# Substitutions in a minibinder against 5-carboxymethyl-2-hydroxymuconate Delta-isomerase

The target is 5-carboxymethyl-2-hydroxymuconate Delta-isomerase from *Saezia sanguinis*: MPQVIVEYSNNLVSHKAFEPAKLVKAINQVLLESKVFQENDIKTLAHGNDVFAVGGPHANDKAEQAFIFCKVYILAGRSAEIKQQLKQATMQVLREQVKPVAGLEIQASADINDMERNLFMKETF

The starting design is a 66-residue minibinder: SEPPVTREDFDRLNAEFDREMDEAEARGAPESEEEAIVKRFDARLFALFRRANEQERRRREEEERN

This is the structural model for those sequences.
Amino acid sequence: MPQVIVEYSNNLVSHKAFEPAKLVKAINQVLLESKVFQENDIKTLAHGNDVFAVGGPHANDKAEQAFIFCKVYILAGRSAEIKQQLKQATMQVLREQVKPVAGLEIQASADINDMERNLFMKETF
Amino acid sequence: SEPPVTREDFDRLNAEFDREMDEAEARGAPESEEEAIVKRFDARLFALFRRANEQERRRREEEERN
């Protein structure tokens, strides 16, 4: 297990700020390089959102607002140091993949989420 | 000389860690026991990282000499 959910505002793709297919592969690659996961356990998906809001009623006055965030779910029990490394590696993927666009303010974030081991189950059919 | 560190070495270590953590949680082990497991496996994991990094450094130095 890790399971990764990426949520982004669709105006990122409309402005060609990143390619979702490249991003999900890049996330899997850095999680593989962490050496704490088996290759076949790593799964990343990305959701584009048409309906979203960033900030209040004047948020778009100076620039169009956009977001992308990654929620990385892992089994509980990794040390703080390992989780910090995973967070930093995931954020670095966002920095490398998401291109600045004139007139667009992009907020990017990543977090590491523990899952209870006794409530997780996986099978391969 | 020491054998090369491989992906399988990490996979084996991580599988062992997961089994010990799953077993400890299943029996309701105290947090102090879980913390001890984490510390022990962290030490082993970072020792593997150091070995792998040193082996990669030596390999690059040998390539540069050729």
């Amino acid at each position: 297990m890790p399971q990764v959910i990426v949520e982004y505002s669709n105006n990122l793709v409309s402005h060609k700020a990143f390619e979702p297919a490249k991003l999900v592969k890049a996330i899997n690659q850095v999680l593989l390089e962490s050496k704490v996961f088996q290759e076949n356990d790593i799964k990343t998906l990305a959701h584009g959102n048409d309906v979203f809001a960033v900030g209040g009623p004047h948020a778009n006055d100076k620039a169009e607002q956009a977001f992308i965030f990654c929620k990385v779910y892992i089994l509980a029990g990794r040390s703080a140091e390992i989780k910090q490394q995973l967070k930093q590696a995931t954020m670095q993927v966002l920095r490398e993949q998401v291109k600045p666009v004139a007139g667009l303010e992009i907020q990017a974030s990543a977090d590491i989420n523990d899952m209870e081991r006794n409530l997780f189950m996986k099978e391969t059919f | 000389s020491e054998p090369p560190v491989t992906r399988e070495d990490f996979d084996r270590l991580n599988a062992e860690f997961d089994r010990e953590m799953d077993e400890a949680e299943a029996r309701g082990a105290p947090e102090s026991e879980e913390e001890a497991i984490v510390k022990r496996f962290d030490a082993r994991l970072f020792a593997l990282f150091r070995r792998a990094n040193e082996q990669e450094r030596r390999r690059r130095e040998e390539e540069e000499r050729n």

The site on the target comprises the loop segments Lys35 to Gln38, Ala76 to Ser79 and Arg117 to Asn118, together with the helical residues Leu32, Glu81, Ile82 and Gln85. The binder faces it with helices 1 and 2. Nothing here is measured in a laboratory: structures and outcomes alike are computed. Each candidate carries substitutions in the binder and is compared with the running best from which it derives, initially the starting design.

## Asn14→Gly and Asp18→Ser

In helix 1, Asn14 hydrogen-bonds to the target's Lys35 backbone and Arg78 and touches Val36, while Asp18 forms a salt bridge with target Arg117. Replacing both ranks far worse, and no reliable binding mode emerges. Lost polar contacts and glycine's low helix propensity may both contribute, but the substitutions cannot be judged separately.

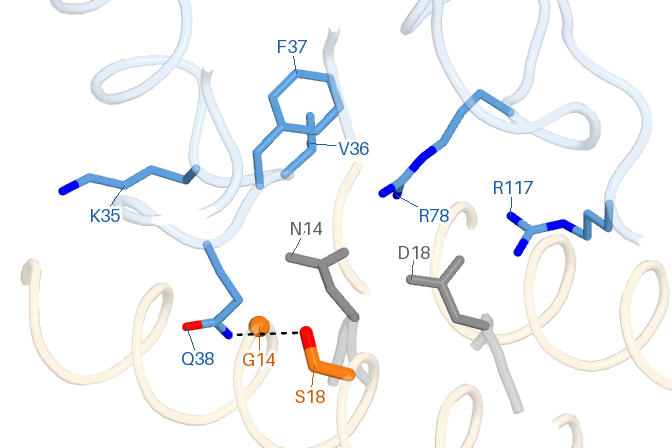
Asn14→Gly and Asp18→Ser, with old side chains in gray, new ones in orange, and target residues including Lys35, Arg78 and Arg117 in blue. Dashes in these pictures mark polar contacts in a single prediction; the text counts only contacts that most of the models share.

## Asn14→His

Histidine replaces the amide that links the target's Lys35 backbone to Arg78. The predicted effect is strongly negative, and the binder's placement becomes uncertain. Histidine can donate and accept hydrogen bonds, but its ring probably cannot reproduce asparagine's geometry.

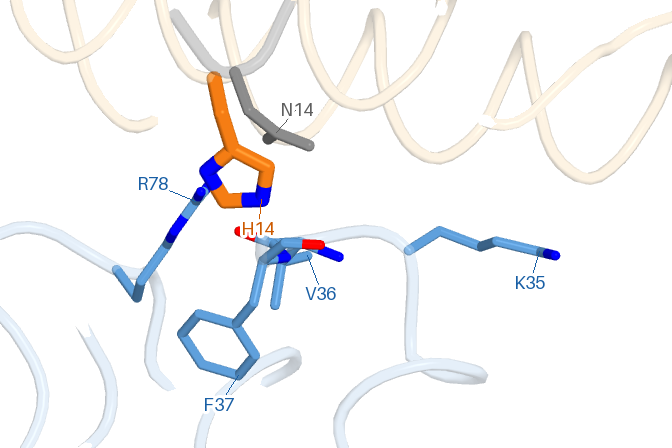
Asn14→His, overlaid on the earlier pose beside target Lys35, Val36 and Arg78.

## Asp18→Ser and Phe46→Tyr

Asp18 pairs with target Arg117, and Phe46, in helix 2, rests against target Glu81 and Ile82. This candidate is computed to be highly unfavorable and has no dependable pose. The cause could be the missing charge, a poorly accommodated tyrosine hydroxyl, or both.

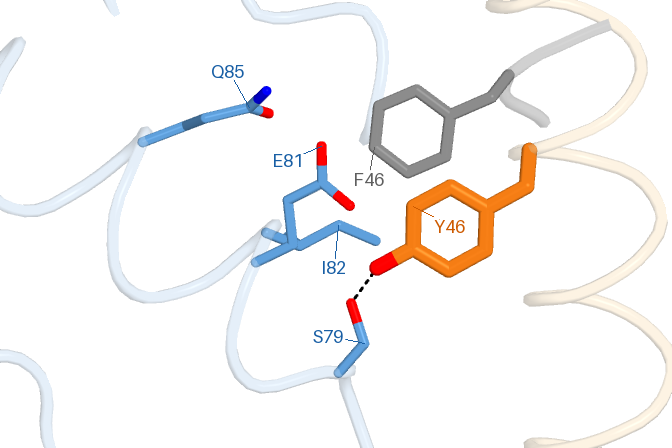
Phe46→Tyr beside target Ser79, Glu81, Ile82 and Gln85.

## Asn14→Asp

Aspartate keeps the shape of Asn14, between target Lys35 and Arg78, while adding a negative charge. Predicted affinity is much lower, with no trustworthy complex to inspect. A backbone carbonyl needs a hydrogen-bond donor, which a carboxylate lacks, and this may outweigh any attraction to the basic residues nearby.

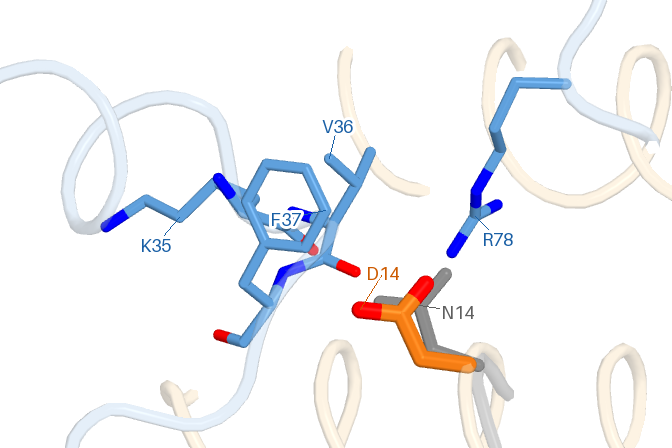
Asn14→Asp, superimposed on the earlier pose with target Lys35, Val36 and Arg78.

## Glu25→Gln

Glu25, in helix 1, lies against target Arg117. With the neutral amide the candidate ranks about the same, and it is not retained. Gln25 keeps the contact, and binder Phe46 now also reaches target Gln85. The charge is probably dispensable because Glu25 forms no salt bridge with the target.

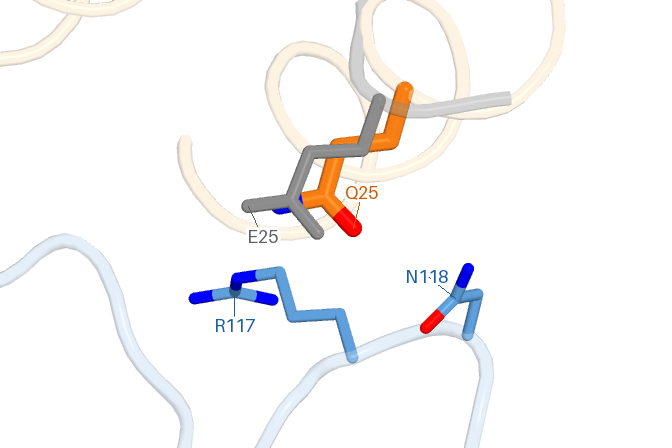
Glu25→Gln beside target Arg117 and Asn118.

## Phe10→Lys

Phe10, in helix 1, leans on target Lys35. The lysine candidate is expected to be a far weaker binder, and its position on the target is unresolved. An aromatic ring can cover the hydrocarbon stem of a lysine; the substitution plausibly sacrifices that cover and brings like charges together.

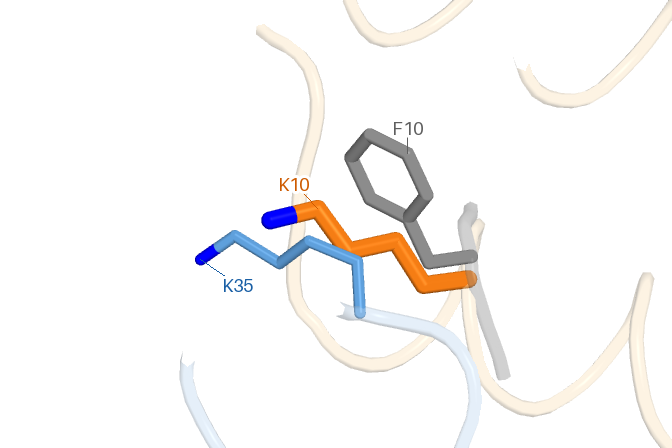
Phe10→Lys, overlaid on the earlier pose next to target Lys35.

## Asn14→Ile

A branched hydrocarbon takes the place of Asn14, which touches target Val36 and hydrogen-bonds to Lys35 and Arg78. The candidate ranks worse and lacks a reliable pose. Any hydrophobic contact that isoleucine offers seems insufficient to replace the hydrogen bonds.

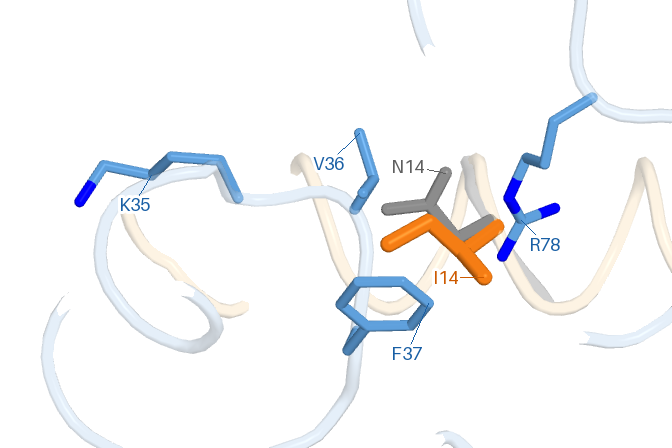
Asn14→Ile among target Lys35, Val36, Phe37 and Arg78.

## Arg7→Thr and Phe46→Glu

Arg7, in helix 1, hydrogen-bonds to the backbone of target Leu32 and touches both that residue and the like-charged Lys35. Phe46 covers target Glu81 and Ile82. Together the substitutions have a large negative predicted effect, leaving the complex ill defined. Glutamate might lose packing and repel target Glu81, although its share cannot be separated from that of threonine.

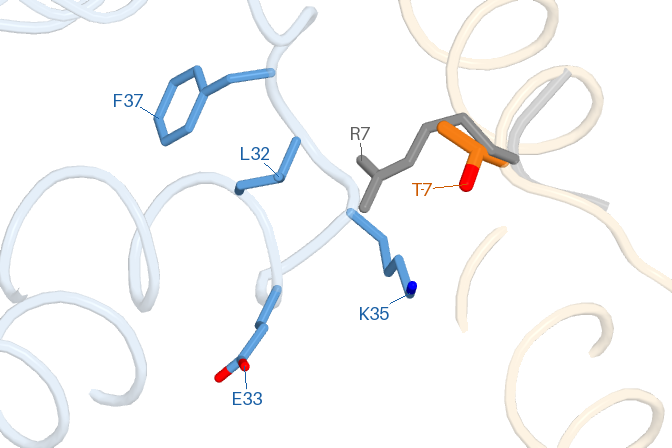
Arg7→Thr, placed on the earlier pose near target Leu32, Glu33 and Lys35.

## Leu45→Val

Leu45, in helix 2, contacts target Ile82. Shortening it to valine is computed to be unfavorable, and the new contacts cannot be read with confidence. Valine has less reach and suits a helix less well, either of which could explain the result.

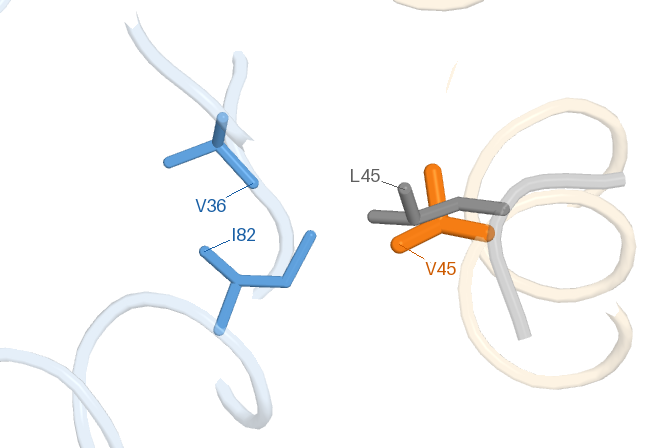
Leu45→Val with target Val36 and Ile82.

## Asp42→Gln

Asp42, in helix 2, sits against target Ser79 and hydrogen-bonds to it. Predicted affinity is lower with glutamine, and the binding mode is uncertain. A short carboxylate may meet the serine more readily than a longer, neutral amide does.

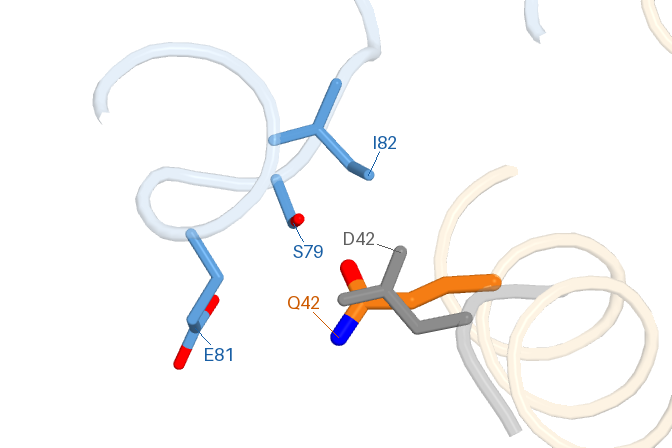
Asp42→Gln near target Ser79, Glu81 and Ile82.

## Phe10→Ser

Serine replaces the ring that lies on target Lys35. This candidate ranks far worse and cannot be placed reliably. Since serine adds no charge, loss of the ring's packing is the simplest explanation shared with Phe10→Lys.

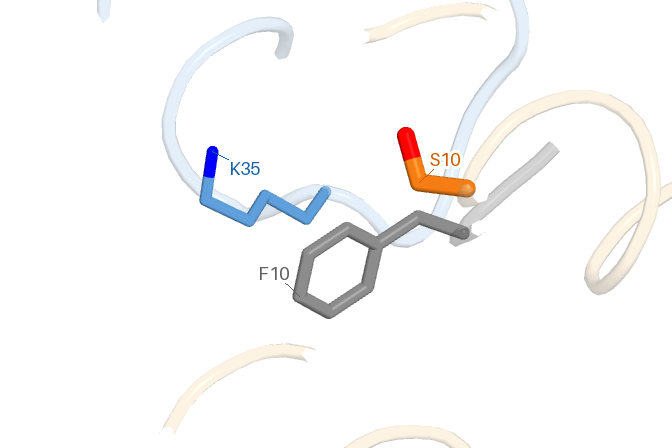
Phe10→Ser beside target Lys35.

## Asn14→Phe

An aromatic ring replaces Asn14, the hydrogen-bonding partner of target Lys35 and Arg78. A much weaker binder is expected, again without a well-defined pose. Small, acidic, aliphatic and aromatic replacements have all fared poorly here, suggesting a need for a compact side chain that both donates and accepts hydrogen bonds.

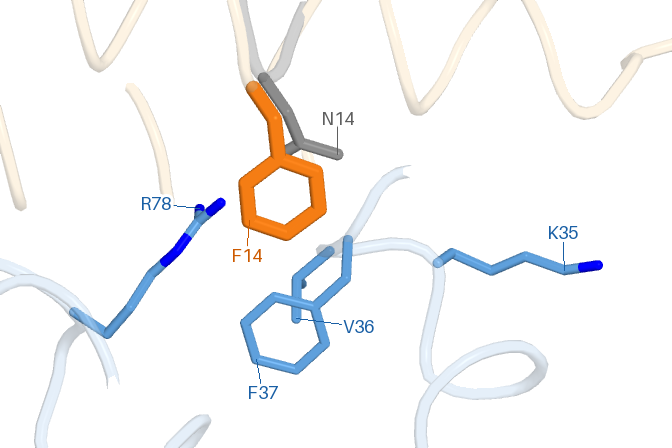
Asn14→Phe, superimposed on the earlier pose with target Lys35, Val36 and Arg78.

## Phe49→Met

Phe49, in helix 2, also rests on target Lys35. The predicted effect of methionine is positive, and this candidate replaces the starting design as the running best. Met49 keeps the contact, while binder Phe46 gains one with target Gln85. That gain also accompanies the neutral Glu25→Gln, so it is unlikely to be the whole explanation. A flexible hydrophobic chain may simply fit the lysine better.

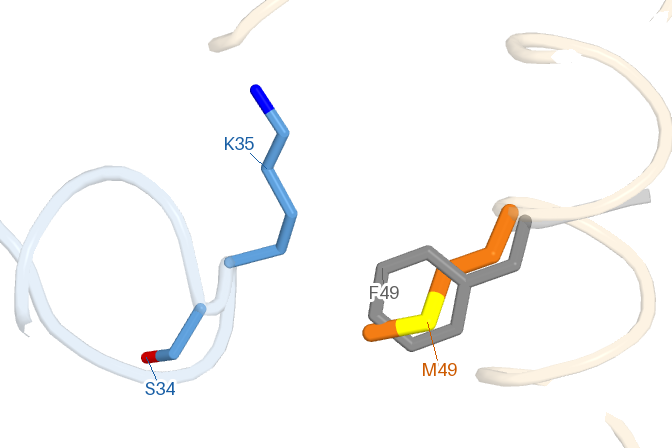
Phe49→Met beside target Ser34 and Lys35.

## Val38→Gln

In the running best, Val38 of helix 2 touches target Gly77 and Ser79. Glutamine ranks better and is carried forward with Met49. It hydrogen-bonds to the target's Gly77 backbone and lies along Gly77, Arg78 and Ser79, although binder Leu45 loses contact with target Ile82. The new bond may help, as may the removal of a β-branched residue from the helix.

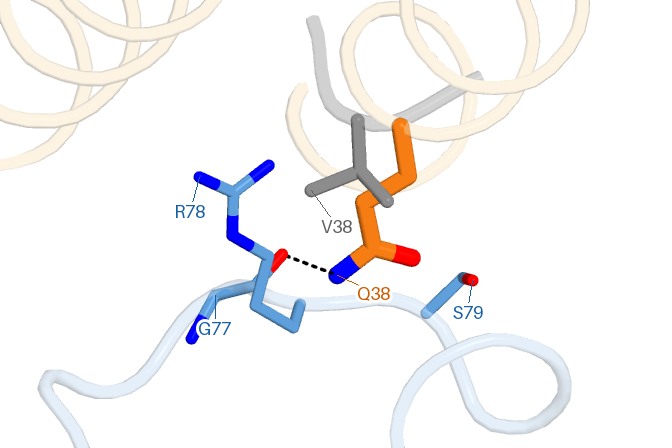
Val38→Gln against target Gly77, Arg78 and Ser79.

## Arg7→Tyr

Arg7 touches target Leu32 and hydrogen-bonds to its backbone, close to the positive charge of Lys35. Predicted affinity is essentially unchanged with tyrosine, so arginine stays. Tyr7 rests against target Leu32 and Lys35 without the hydrogen bond, a loss perhaps offset by packing and relief of repulsion.

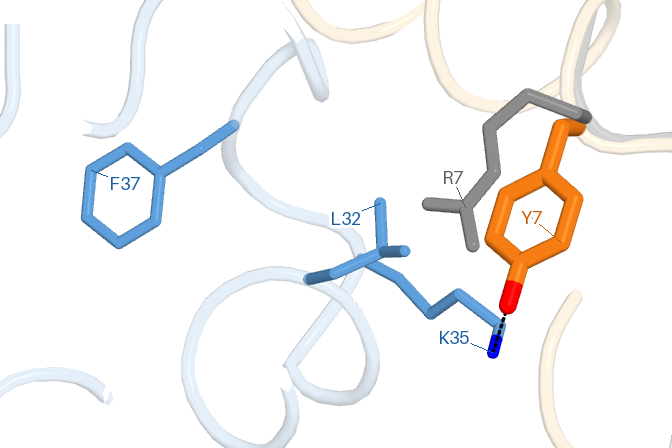
Arg7→Tyr with target Leu32, Lys35 and Phe37.

## Glu34→Lys and Gln38→Ala

In helix 2 of the binder, Glu34 has no persistent contact with the target, whereas Gln38 hydrogen-bonds to the target's Gly77 backbone and lines the loop through Ser79. The pair is computed to be favorable and becomes the running best. Lys34 likewise finds no stable partner, Ala38 touches only target Ser79, and binder Phe46 parts from target Gln85. These contacts do not explain the gain. Alanine, like glutamine, suits a helix better than valine, and lysine reduces the binder's negative charge, but neither substitution is tested alone.

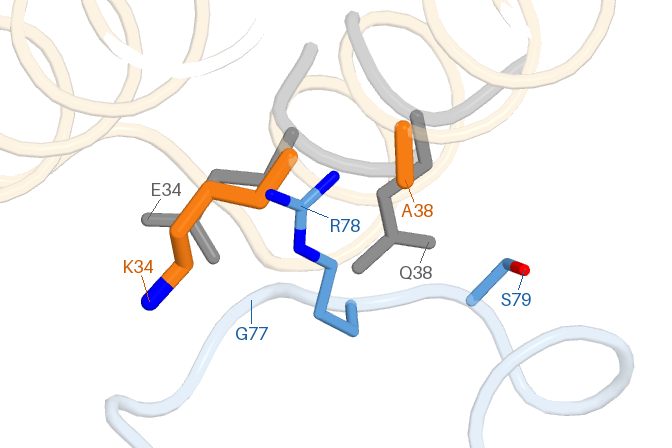
Gln38→Ala and Glu34→Lys, with target Gly77, Arg78 and Ser79.

## The design with Glu34→Lys, Val38→Ala and Phe49→Met

The overall best design is: SEPPVTREDFDRLNAEFDREMDEAEARGAPESEKEAIAKRFDARLFALMRRANEQERRRREEEERN

It ranks far better than the starting design, and its interface is predicted with confidence. Most original contacts persist. Among the differences, binder Asp11 touches target Gln38, Leu45 lies against target Lys35, Arg7 lacks its backbone hydrogen bond, and Glu25 no longer contacts target Arg117.

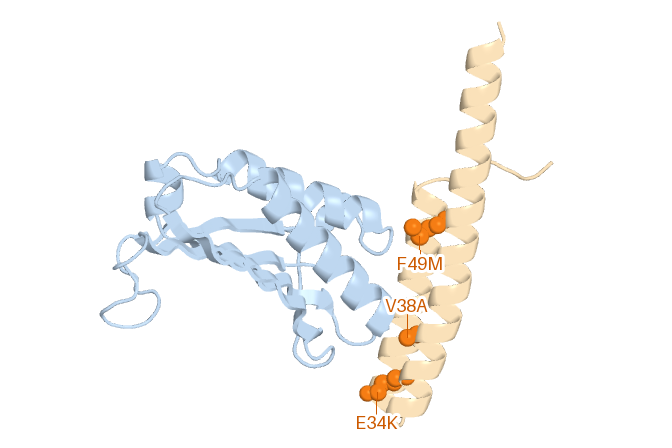
The final complex, with the target in pale blue, the binder in pale orange, and side chains that differ from the start as orange spheres.

## What the target wants from a binder

The predictions favor hydrophobic cover for target Lys35, with phenylalanine at binder position 10 and methionine at 49, and they prefer leucine to valine at 45. They also favor short, well-placed polar groups: asparagine at 14 for the target's Lys35 backbone and Arg78, and aspartate at 42 for target Ser79.

The best design keeps Asp18 and Asp22 paired with target Arg117, Phe17 and Met21 against target Gly77, and Phe46 on target Glu81 and Ile82. Support for these is less direct, because positions 18 and 46 change only in double substitutions and the others are never varied.

Positions 7 and 25 tolerate tyrosine and glutamine, respectively. At 38, the predictions favor a helix-friendly residue, either glutamine or alanine accompanied by Lys34, and a hydrogen bond there appears optional. They argue against replacing Asn14, putting a polar or charged residue at 10, shortening Leu45, or exchanging Asp42 for a longer amide.